Student: The target is a eukaryotic peptidyl-prolyl cis-trans isomerase, an enzyme that speeds rotation about the peptide bond preceding proline. The binder is a 78-residue minibinder.

Target sequence: MSQVRASHLLIKHSGSRRPASWKDPDGNEIRARSRDQAVQILQTLRSQISGPEDFANLAAQHSDCSSARNGGDLGPFGPGQMMKPFEDATRALQIGEISGVVDTDSGVHIILRTG

Starting binder: QRIKIKNFKNYDEALKFIYKFMEKAFKLSPEERSYLNEEYFEKFKRRVKKLPLSEADKERLIKIFRSAHDDVKGMFNQ

This is the structural model for those sequences.
Amino acid sequence: MSQVRASHLLIKHSGSRRPASWKDPDGNEIRARSRDQAVQILQTLRSQISGPEDFANLAAQHSDCSSARNGGDLGPFGPGQMMKPFEDATRALQIGEISGVVDTDSGVHIILRTG
Amino acid sequence: QRIKIKNFKNYDEALKFIYKFMEKAFKLSPEERSYLNEEYFEKFKRRVKKLPLSEADKERLIKIFRSAHDDVKGMFNQ
């Protein structure tokens, strides 16, 4: 399989493998948030996205992943280099397409395939 | 091009380094990121522990960087 490229917006919750983030280093907000609440936050953010600039801006503001500093950009990755559910969801997208909610051990994501 | 951990003078310099790490680490290829391991994290921690800061401020910097460092490792397979 070829390399792909993606950006993502991650919302962590009390069930996340690491329930803290660069923006919530003590984890007070994340540990108070259920998985269902994280999904609701993510779906609300997704409804505000009409293009890749919106995705990048909202990821920069809201993502619990440190890739937020680059609008959620994770760069290119090859087979087996990402968690399998994330890679599978990315490969199922057309370039420019945004996924629905993707659930991993890290939390819940939306994914924008960029290459 | 490695993201080098230099000696920090204060809290703000350490925090700016963390933000620079967040901006740059995902731009590296998987091969280029291989040095971002536990020894790299421990080097950051040692630099922070040398600062004339409260234990709470040191802990906060270390927690922020732990999250940023783990994001790079956690999104890419261990």
């Amino acid at each position: 399989m070829s390399q792909v490229r993606a950006s993502h917006l991650l919302i962590k919750h009390s069930g996340s493998r690491r329930p803290a983030s660069w923006k919530d280093p003590d984890g007070n907000e994340i540990r108070a948030r259920s998985r269902d609440q994280a999904v609701q936050i993510l779906q609300t953010l997704r409804s505000q996205i009409s293009g890749p600039e919106d995705f990048a801006n909202l990821a920069a503001q809201h993502s619990d992943c440190s890739s937020a500093r680059n609008g959620g950009d994770l760069g290119p990755f090859g087979p087996g280099q990402m968690m399998k559910p994330f890679e599978d969801a990315t490969r199922a997208l057309q370039i420019g397409e945004i996924s629905g909610v993707v659930d991993t051990d890290s939390g819940v994501h939306i994914i924008l395939r960029t290459g | 091009q490695r993201i080098k951990i230099k000696n920090f003078k204060n809290y703000d310099e350490a925090l700016k380094f963390i933000y620079k790490f967040m901006e740059k680490a995902f731009k590296l290829s998987p091969e280029e990121r291989s040095y971002l391991n536990e020894e790299y994290f421990e080097k950051f921690k040692r630099r922070v522990k040398k600062l004339p800061l409260s234990e709470a401020d040191k802990e906060r910097l270390i927690k922020i960087f732990r999250s940023a460092h783990d994001d790079v490792k956690g999104m890419f397979n261990q």

What is the site like?

Tutor: On the target, H8, L74, M82, F86 and H109 form a largely nonpolar pocket. Around it are a helical stretch from S66 to N70 and loops carrying R17, R18, P25 and D26. The binder approaches mainly with helices 1 and 4. All structures and binding outcomes here are computational predictions, and none has been measured.

Student: Take K27L in binder helix 1, where the lysine only grazes target N70. How does it compare with the start?

Tutor: It is a predicted gain and becomes the running best. Leucine lightly brushes target R5, N70, D73 and G75. Such faint contacts explain little, though removing a positive charge near R5 may help.

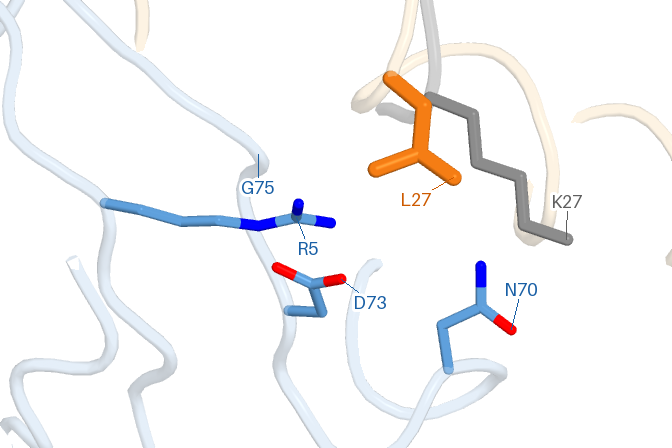
Binder edit K27L near target R5, N70, D73 and G75, with the old side chain gray, the new one orange and target residues blue. The close-ups each come from a single predicted structure, whose polar contacts are dashed; the text follows the consensus of the predictions, so the two can differ.

Student: What about Q1G, L27F and G74F together? Binder Q1 has no stable contact, L27 has those faint ones, and G74 in helix 4 hydrogen-bonds through its backbone to target R17.

Tutor: The modelled interaction gets stronger, and all three edits are carried forward. F27 rests against target N70, D73 and G75, and F74 against target R17 and R18, while G1 makes no lasting contact. The rings plausibly cover more surface, but no edit can be credited alone.

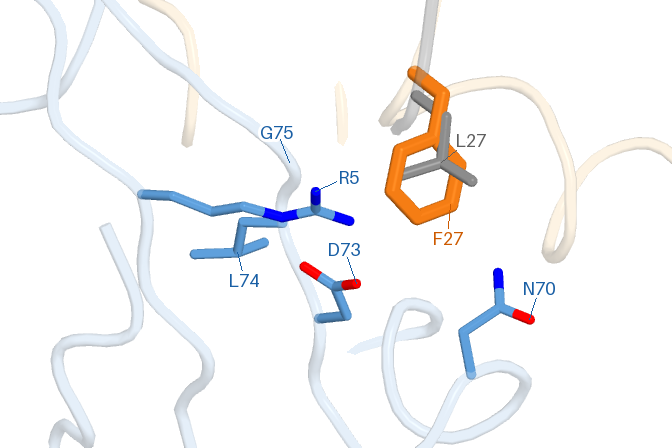
Binder edit L27F beside target R5, N70, D73, L74 and G75.

Student: And E23Q, F27Y and A68L? Binder E23 forms a salt bridge with target R69, F27 lies as you describe, and A68 skims target S66.

Tutor: That variant is far inferior by the score and is dropped. Y27 adds a hydrogen bond to target D73 and L68 meets target S66, but Q23 loses the salt bridge, and binder Y19 also leaves R69. Losing hold of that arginine is one possible cause.

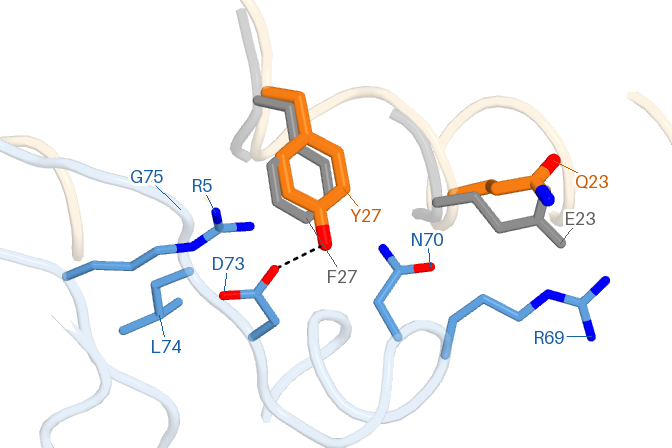
Binder edits F27Y and E23Q with target R69, N70, D73 and G75.

Student: Binder F76, in helix 4, leans on target M82. What does F76Y do?

Tutor: The prediction hardly moves, so phenylalanine stays. Tyrosine keeps M82, reaches target Q81 and hydrogen-bonds to the backbone of target L74, while binder F27 loses target N70. The new bond may merely replace one made with water.

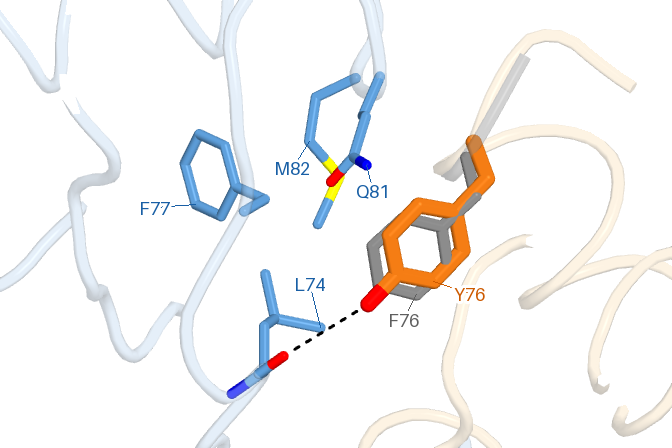
Binder edit F76Y near target L74, F77, Q81 and M82.

Student: How about D71L in the same helix? The aspartate pairs with target K12, sits against C65 and S66, and hydrogen-bonds to the backbone and side chain of S66.

Tutor: It is a large predicted loss and is discarded. The binder can no longer be placed with confidence, so there are no new contacts to interpret. Leucine is similar in size but offers neither charge nor hydrogen-bond acceptors, which suggests that this polar network anchors the binder.

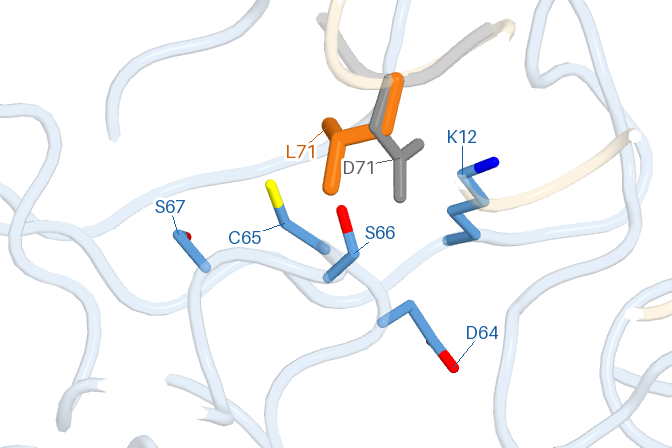
Binder edit D71L, laid onto the earlier design's pose, with target K12, C65 and S66.

Student: Consider M22Y, F74Y and M75I. Binder M22 in helix 1 touches target W22, S66 and R69, and F74 covers target R17 and R18. M75 in helix 4 occupies the pocket and makes a backbone hydrogen bond with target M83.

Tutor: This variant underperforms badly in silico, leaving the running best unchanged. Y22 retains its neighbours and Y74 keeps only R17. I75 touches target L74 and M82 but loses H8, F86, H109 and the backbone bond. A shorter, branched side chain probably cannot reach as deep, though the other edits may contribute.

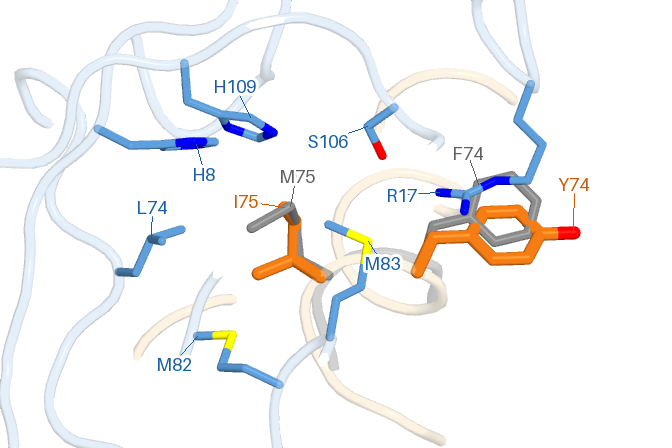
Binder edits M75I and F74Y with target H8, R17, L74, M82 and H109.

Student: Binder S67, in helix 4, hydrogen-bonds to target R18 and touches S21. What happens with S67D?

Tutor: It is expected to reduce affinity, so it is not kept. Aspartate forms a salt bridge with target R18, contacts A20 and S21, and hydrogen-bonds to the S21 backbone. Those contacts don't explain the loss; perhaps stripping water from the charge costs more than they return.

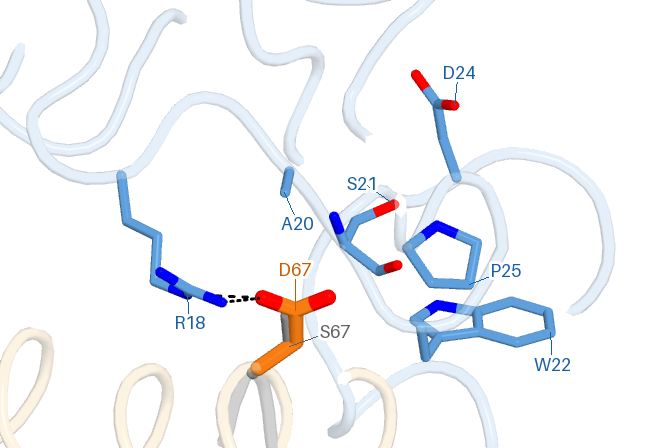
Binder edit S67D beside target R18, A20, S21 and P25.

Student: What of M22S, S67I and N77G? Binder M22 and S67 sit as before, and N77 touches target Q81 and M82 and hydrogen-bonds to the backbones of G80 and M82.

Tutor: The combination is superior by the score and becomes the running best. I67 lies against target A20, S21 and P25, binder S22 keeps target S66 and R69, and G77 has no persistent contact. Binder F27 also gains target L74. Nonpolar packing near the alanine and proline is a plausible benefit, but it isn't isolated.

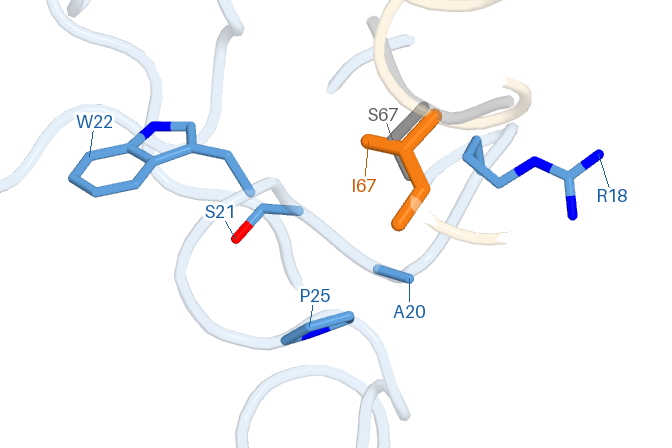
Binder edit S67I with target R18, A20, S21, W22 and P25.

Student: Then I67F, F74D and F76L? Binder I67 has that loop patch, F74 has target R17 and R18, and F76 has target M82.

Tutor: The modelled interaction gets much weaker, and none is retained. F67 meets the same residues and D74 forms salt bridges with both arginines, but L76 only skims M82 and its neighbours. Helix 1 loses contacts with target S66 and R69, so the altered bulk may shift the binder.

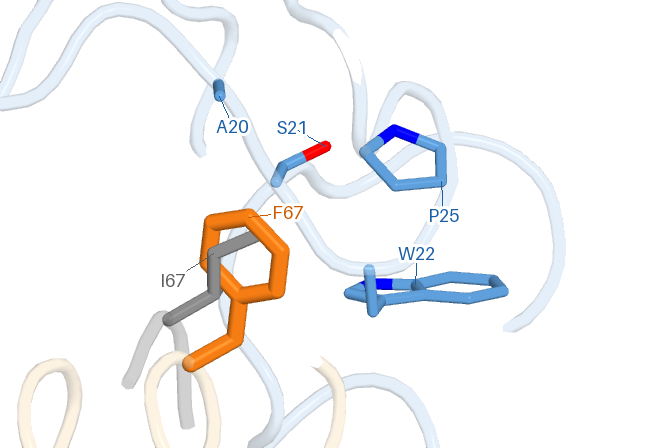
Binder edit I67F against target A20, S21, W22 and P25.

Student: How do F27N, D70R and M75W fare? Binder F27 covers target N70 and D73 through G75, D70 in helix 4 pairs with target R18, and M75 fills the pocket.

Tutor: They bring a heavy predicted loss and are set aside. N27 trades its packing for a hydrogen bond to target R5, and R70 puts a positive charge beside target R18. W75 stays in the pocket but loses the backbone bond to M83. Repulsion, lost packing and crowding could each matter.

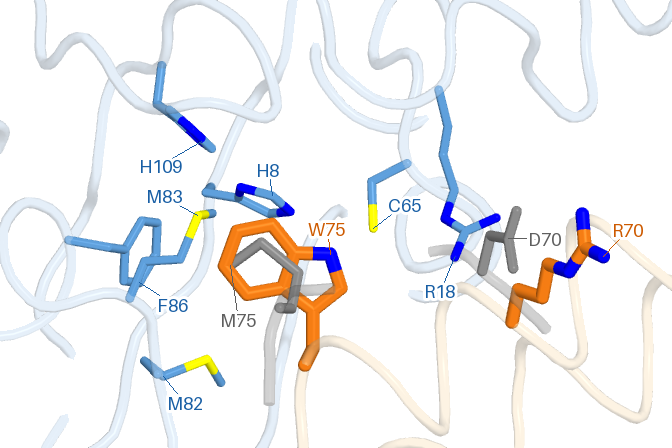
Binder edits M75W and D70R with target H8, R18, M82, F86 and H109.

Student: Suppose we take F26W, K63F and F74L. Binder F26 in helix 1 contacts target C65, S66, S67 and L74. K63 in helix 4 lies on target P25 and pairs with D26, and F74 is on the arginines.

Tutor: That is expected to reduce affinity sharply, so the running best stands. W26 hydrogen-bonds to target S66 instead of nestling against it, F63 loses the salt bridge, and L74 of the binder swaps target R18 for S106. The missing charge pair and the larger ring are both suspects.

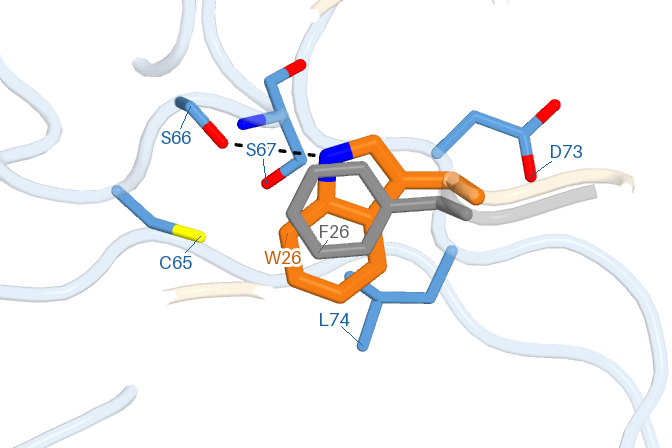
Binder edit F26W among target C65, S66, S67, D73 and L74.

Student: And F27Y alone, where the phenylalanine covers target N70, D73, L74 and G75?

Tutor: It performs about equally in silico, and F27 remains. Tyrosine keeps that packing and adds hydrogen bonds to N70 and D73, so the ring seems to matter more than the hydroxyl. This also points toward E23Q or A68L in the earlier trio, although the background differed.

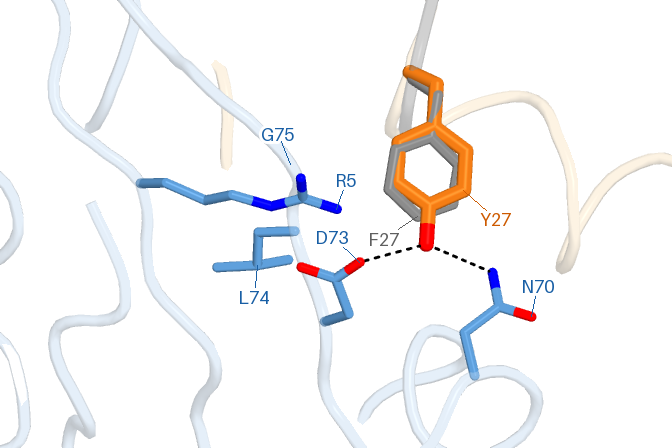
Binder edit F27Y near target R5, N70, D73, L74 and G75.

Student: Binder R66, in helix 4, touches target R18 despite their like charges. What about R66L?

Tutor: The variant is level by the score and is not adopted. Leucine keeps the contact without the charge. Any repulsion was probably mild, as long, flexible side chains can turn their charges toward water.

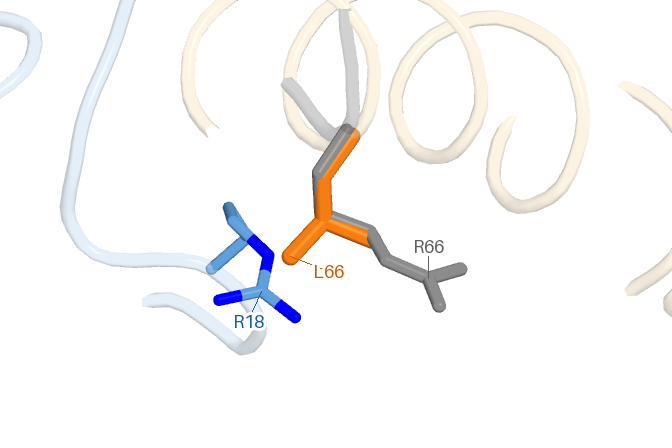
Binder edit R66L beside target R18.

Student: What follows from Y19K, R66F and F74H? Binder Y19 in helix 1 rests on target R69, R66 on target R18, and F74 on R17 and R18.

Tutor: No clear change in affinity is expected, so the running best stays. K19 still touches R69 despite the like charge, and F66 touches R18. H74 hydrogen-bonds to target R17 and D105 and meets M83. These positions may be tolerant, or the effects may cancel.

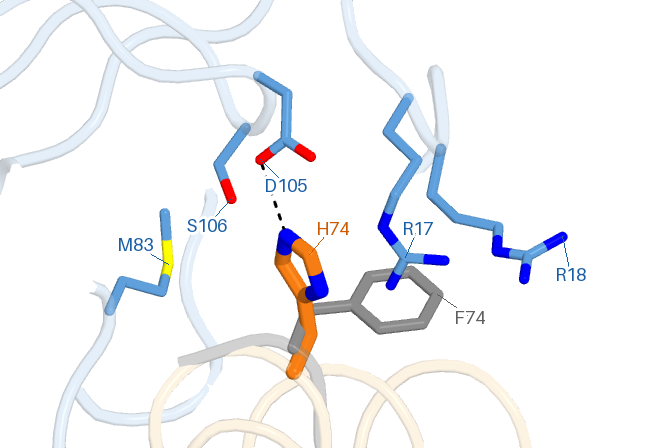
Binder edit F74H with target R17, R18, M83 and D105.

Student: And F74D by itself, replacing the ring on target R17 and R18?

Tutor: The modelled interaction is about as strong, and F74 is kept. Aspartate forms salt bridges with both arginines, so a ring and an acid appear to serve similarly. The loss with I67F, F74D and F76L therefore more likely involves the other two edits.

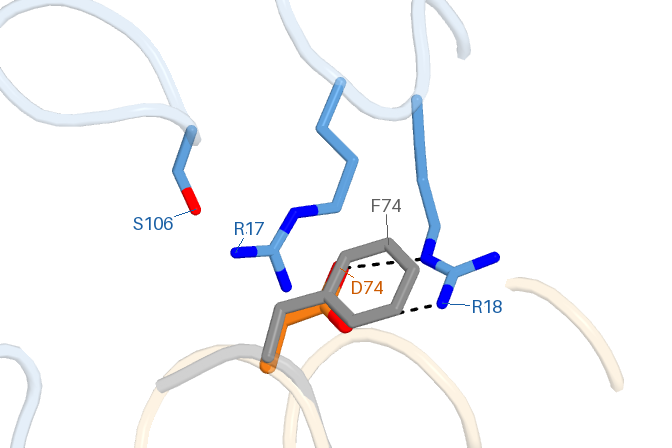
Binder edit F74D near target R17, R18 and S106.

Student: Consider E23Y, D70W and D71M. These binder acids pair with target R69, R18 and K12 respectively, and D71 also hydrogen-bonds to target S66.

Tutor: The result is far inferior by the score and is rejected. No reliable binding arrangement emerges. Removing D71 could suffice, given D71L, so this says little about the other two positions.

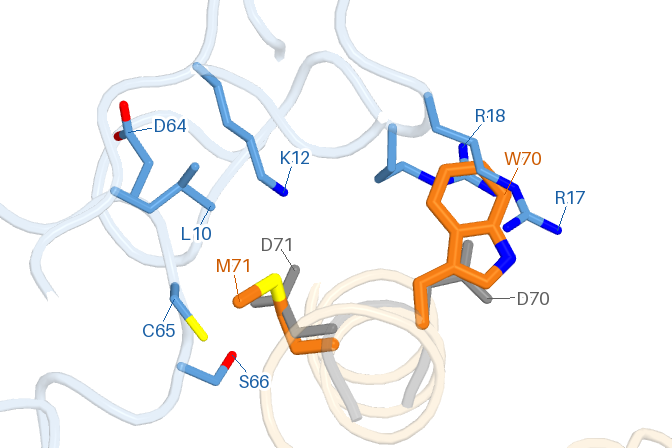
Binder edits D71M and D70W, laid onto the earlier design's pose, with target K12, R18, C65 and S66.

Student: How about R60Y, F74D and M75F? Binder R60 in helix 4 touches target P25, F74 covers the arginines, and M75 holds the pocket and the backbone of target M83.

Tutor: This variant underperforms in silico and is not carried forward. Y60 scarcely reaches P25, D74 pairs with the arginines, and F75 occupies the pocket without the backbone bond. Since F74D alone is neutral, suspicion falls on R60Y or the rigid ring at 75.

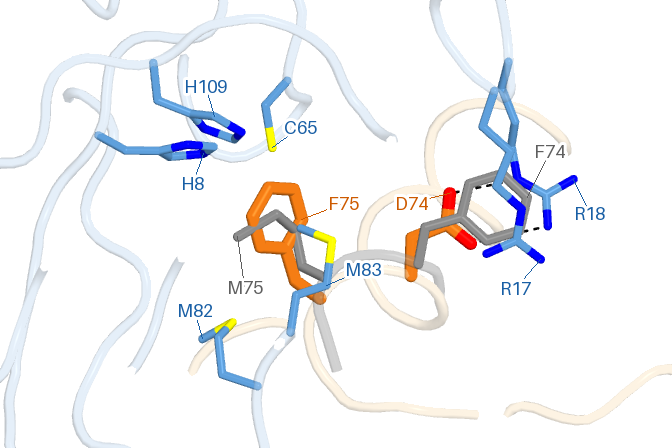
Binder edits M75F and F74D with target H8, R17, R18, M82, M83 and H109.

Student: What of R33A, K63R and R66H? Binder R33 in helix 2 grazes target Q81, K63 engages target P25 and D26, and R66 touches target R18.

Tutor: The predicted loss is large, and the edits are dropped. A33 loses its faint contact, while R63 and H66 keep their partners, so local contacts don't explain it. Binder M75 loses target H109 and the M83 backbone bond, possibly reflecting a shift in the pocket.

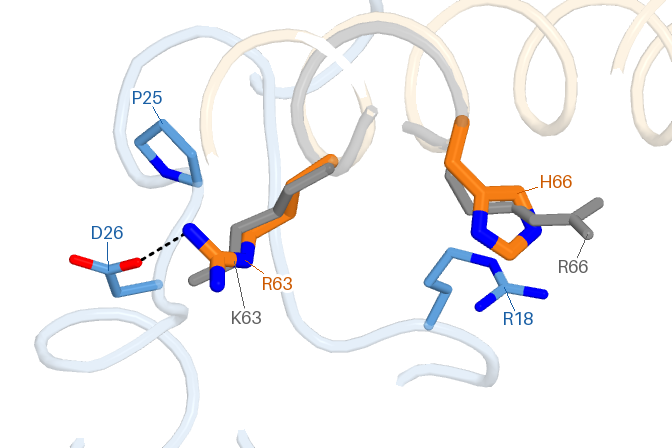
Binder edits K63R and R66H with target R18, P25 and D26.

Student: And R60V, K63E and F76R? Binder R60 and K63 touch target P25, K63 pairs with D26, and F76 leans on target M82.

Tutor: The modelled interaction becomes much weaker, so these are left out. V60 loses P25 and E63 loses the salt bridge. R76 keeps M82 and hydrogen-bonds to the backbones of target L74 and P76, while binder E23 loses its bonds to target R69 and N70. Reversing the charge facing D26 is a plausible contributor.

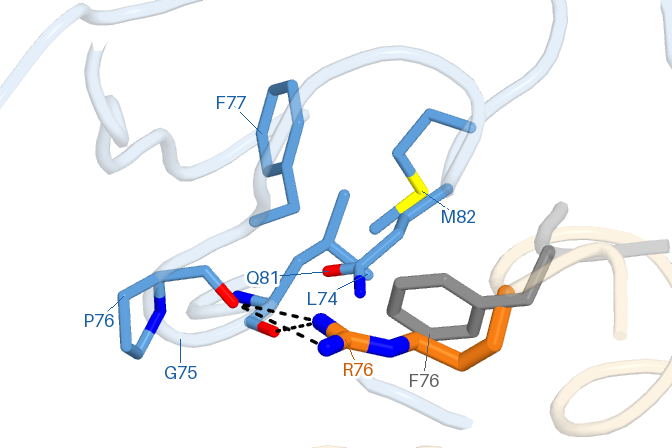
Binder edit F76R near target L74, P76, Q81 and M82.

Student: Which design is best overall?

Tutor: The one carrying Q1G, M22S, K27F, S67I, G74F and N77G. It is far superior to the start by the score, with a confidently predicted interface.

Final binder: GRIKIKNFKNYDEALKFIYKFSEKAFFLSPEERSYLNEEYFEKFKRRVKKLPLSEADKERLIKIFRIAHDDVKFMFGQ

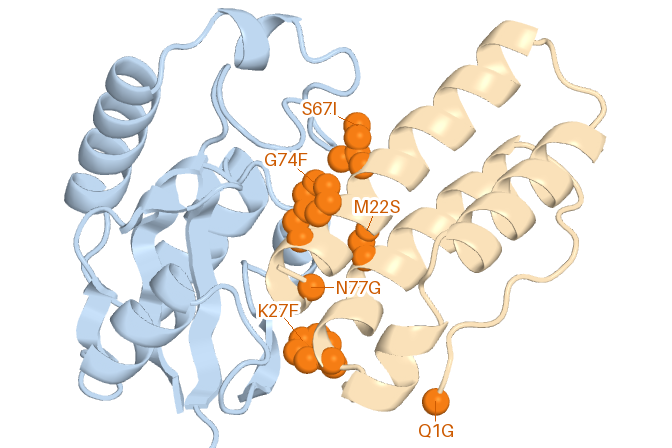
The final complex, with the target pale blue, the binder pale orange and side chains that differ from the start as orange spheres.

Student: What does this target want from a binder?

Tutor: The predictions most clearly favor keeping binder D71, an acid linking target K12 and S66. They also favor flexible M75 in the pocket, an aromatic ring at 27 over target N70 and D73 through G75, and F26 and F76 for packing. Isoleucine at 67 appears to suit target A20, S21 and P25, while 74 accepts a ring or an acid against the arginines.

The predictions lean toward preserving binder E23, K63 and D70 opposite target R69, D26 and R18, though that evidence, like that for 26, 75 and I67, comes from combined edits. They argue against a nonpolar residue at 71 or aspartate at 67, and suggest avoiding branched or bulky residues at 75 and charge reversals at 63 and 70. Added hydrogen bonds at 27 or 76 bring no predicted gain on their own.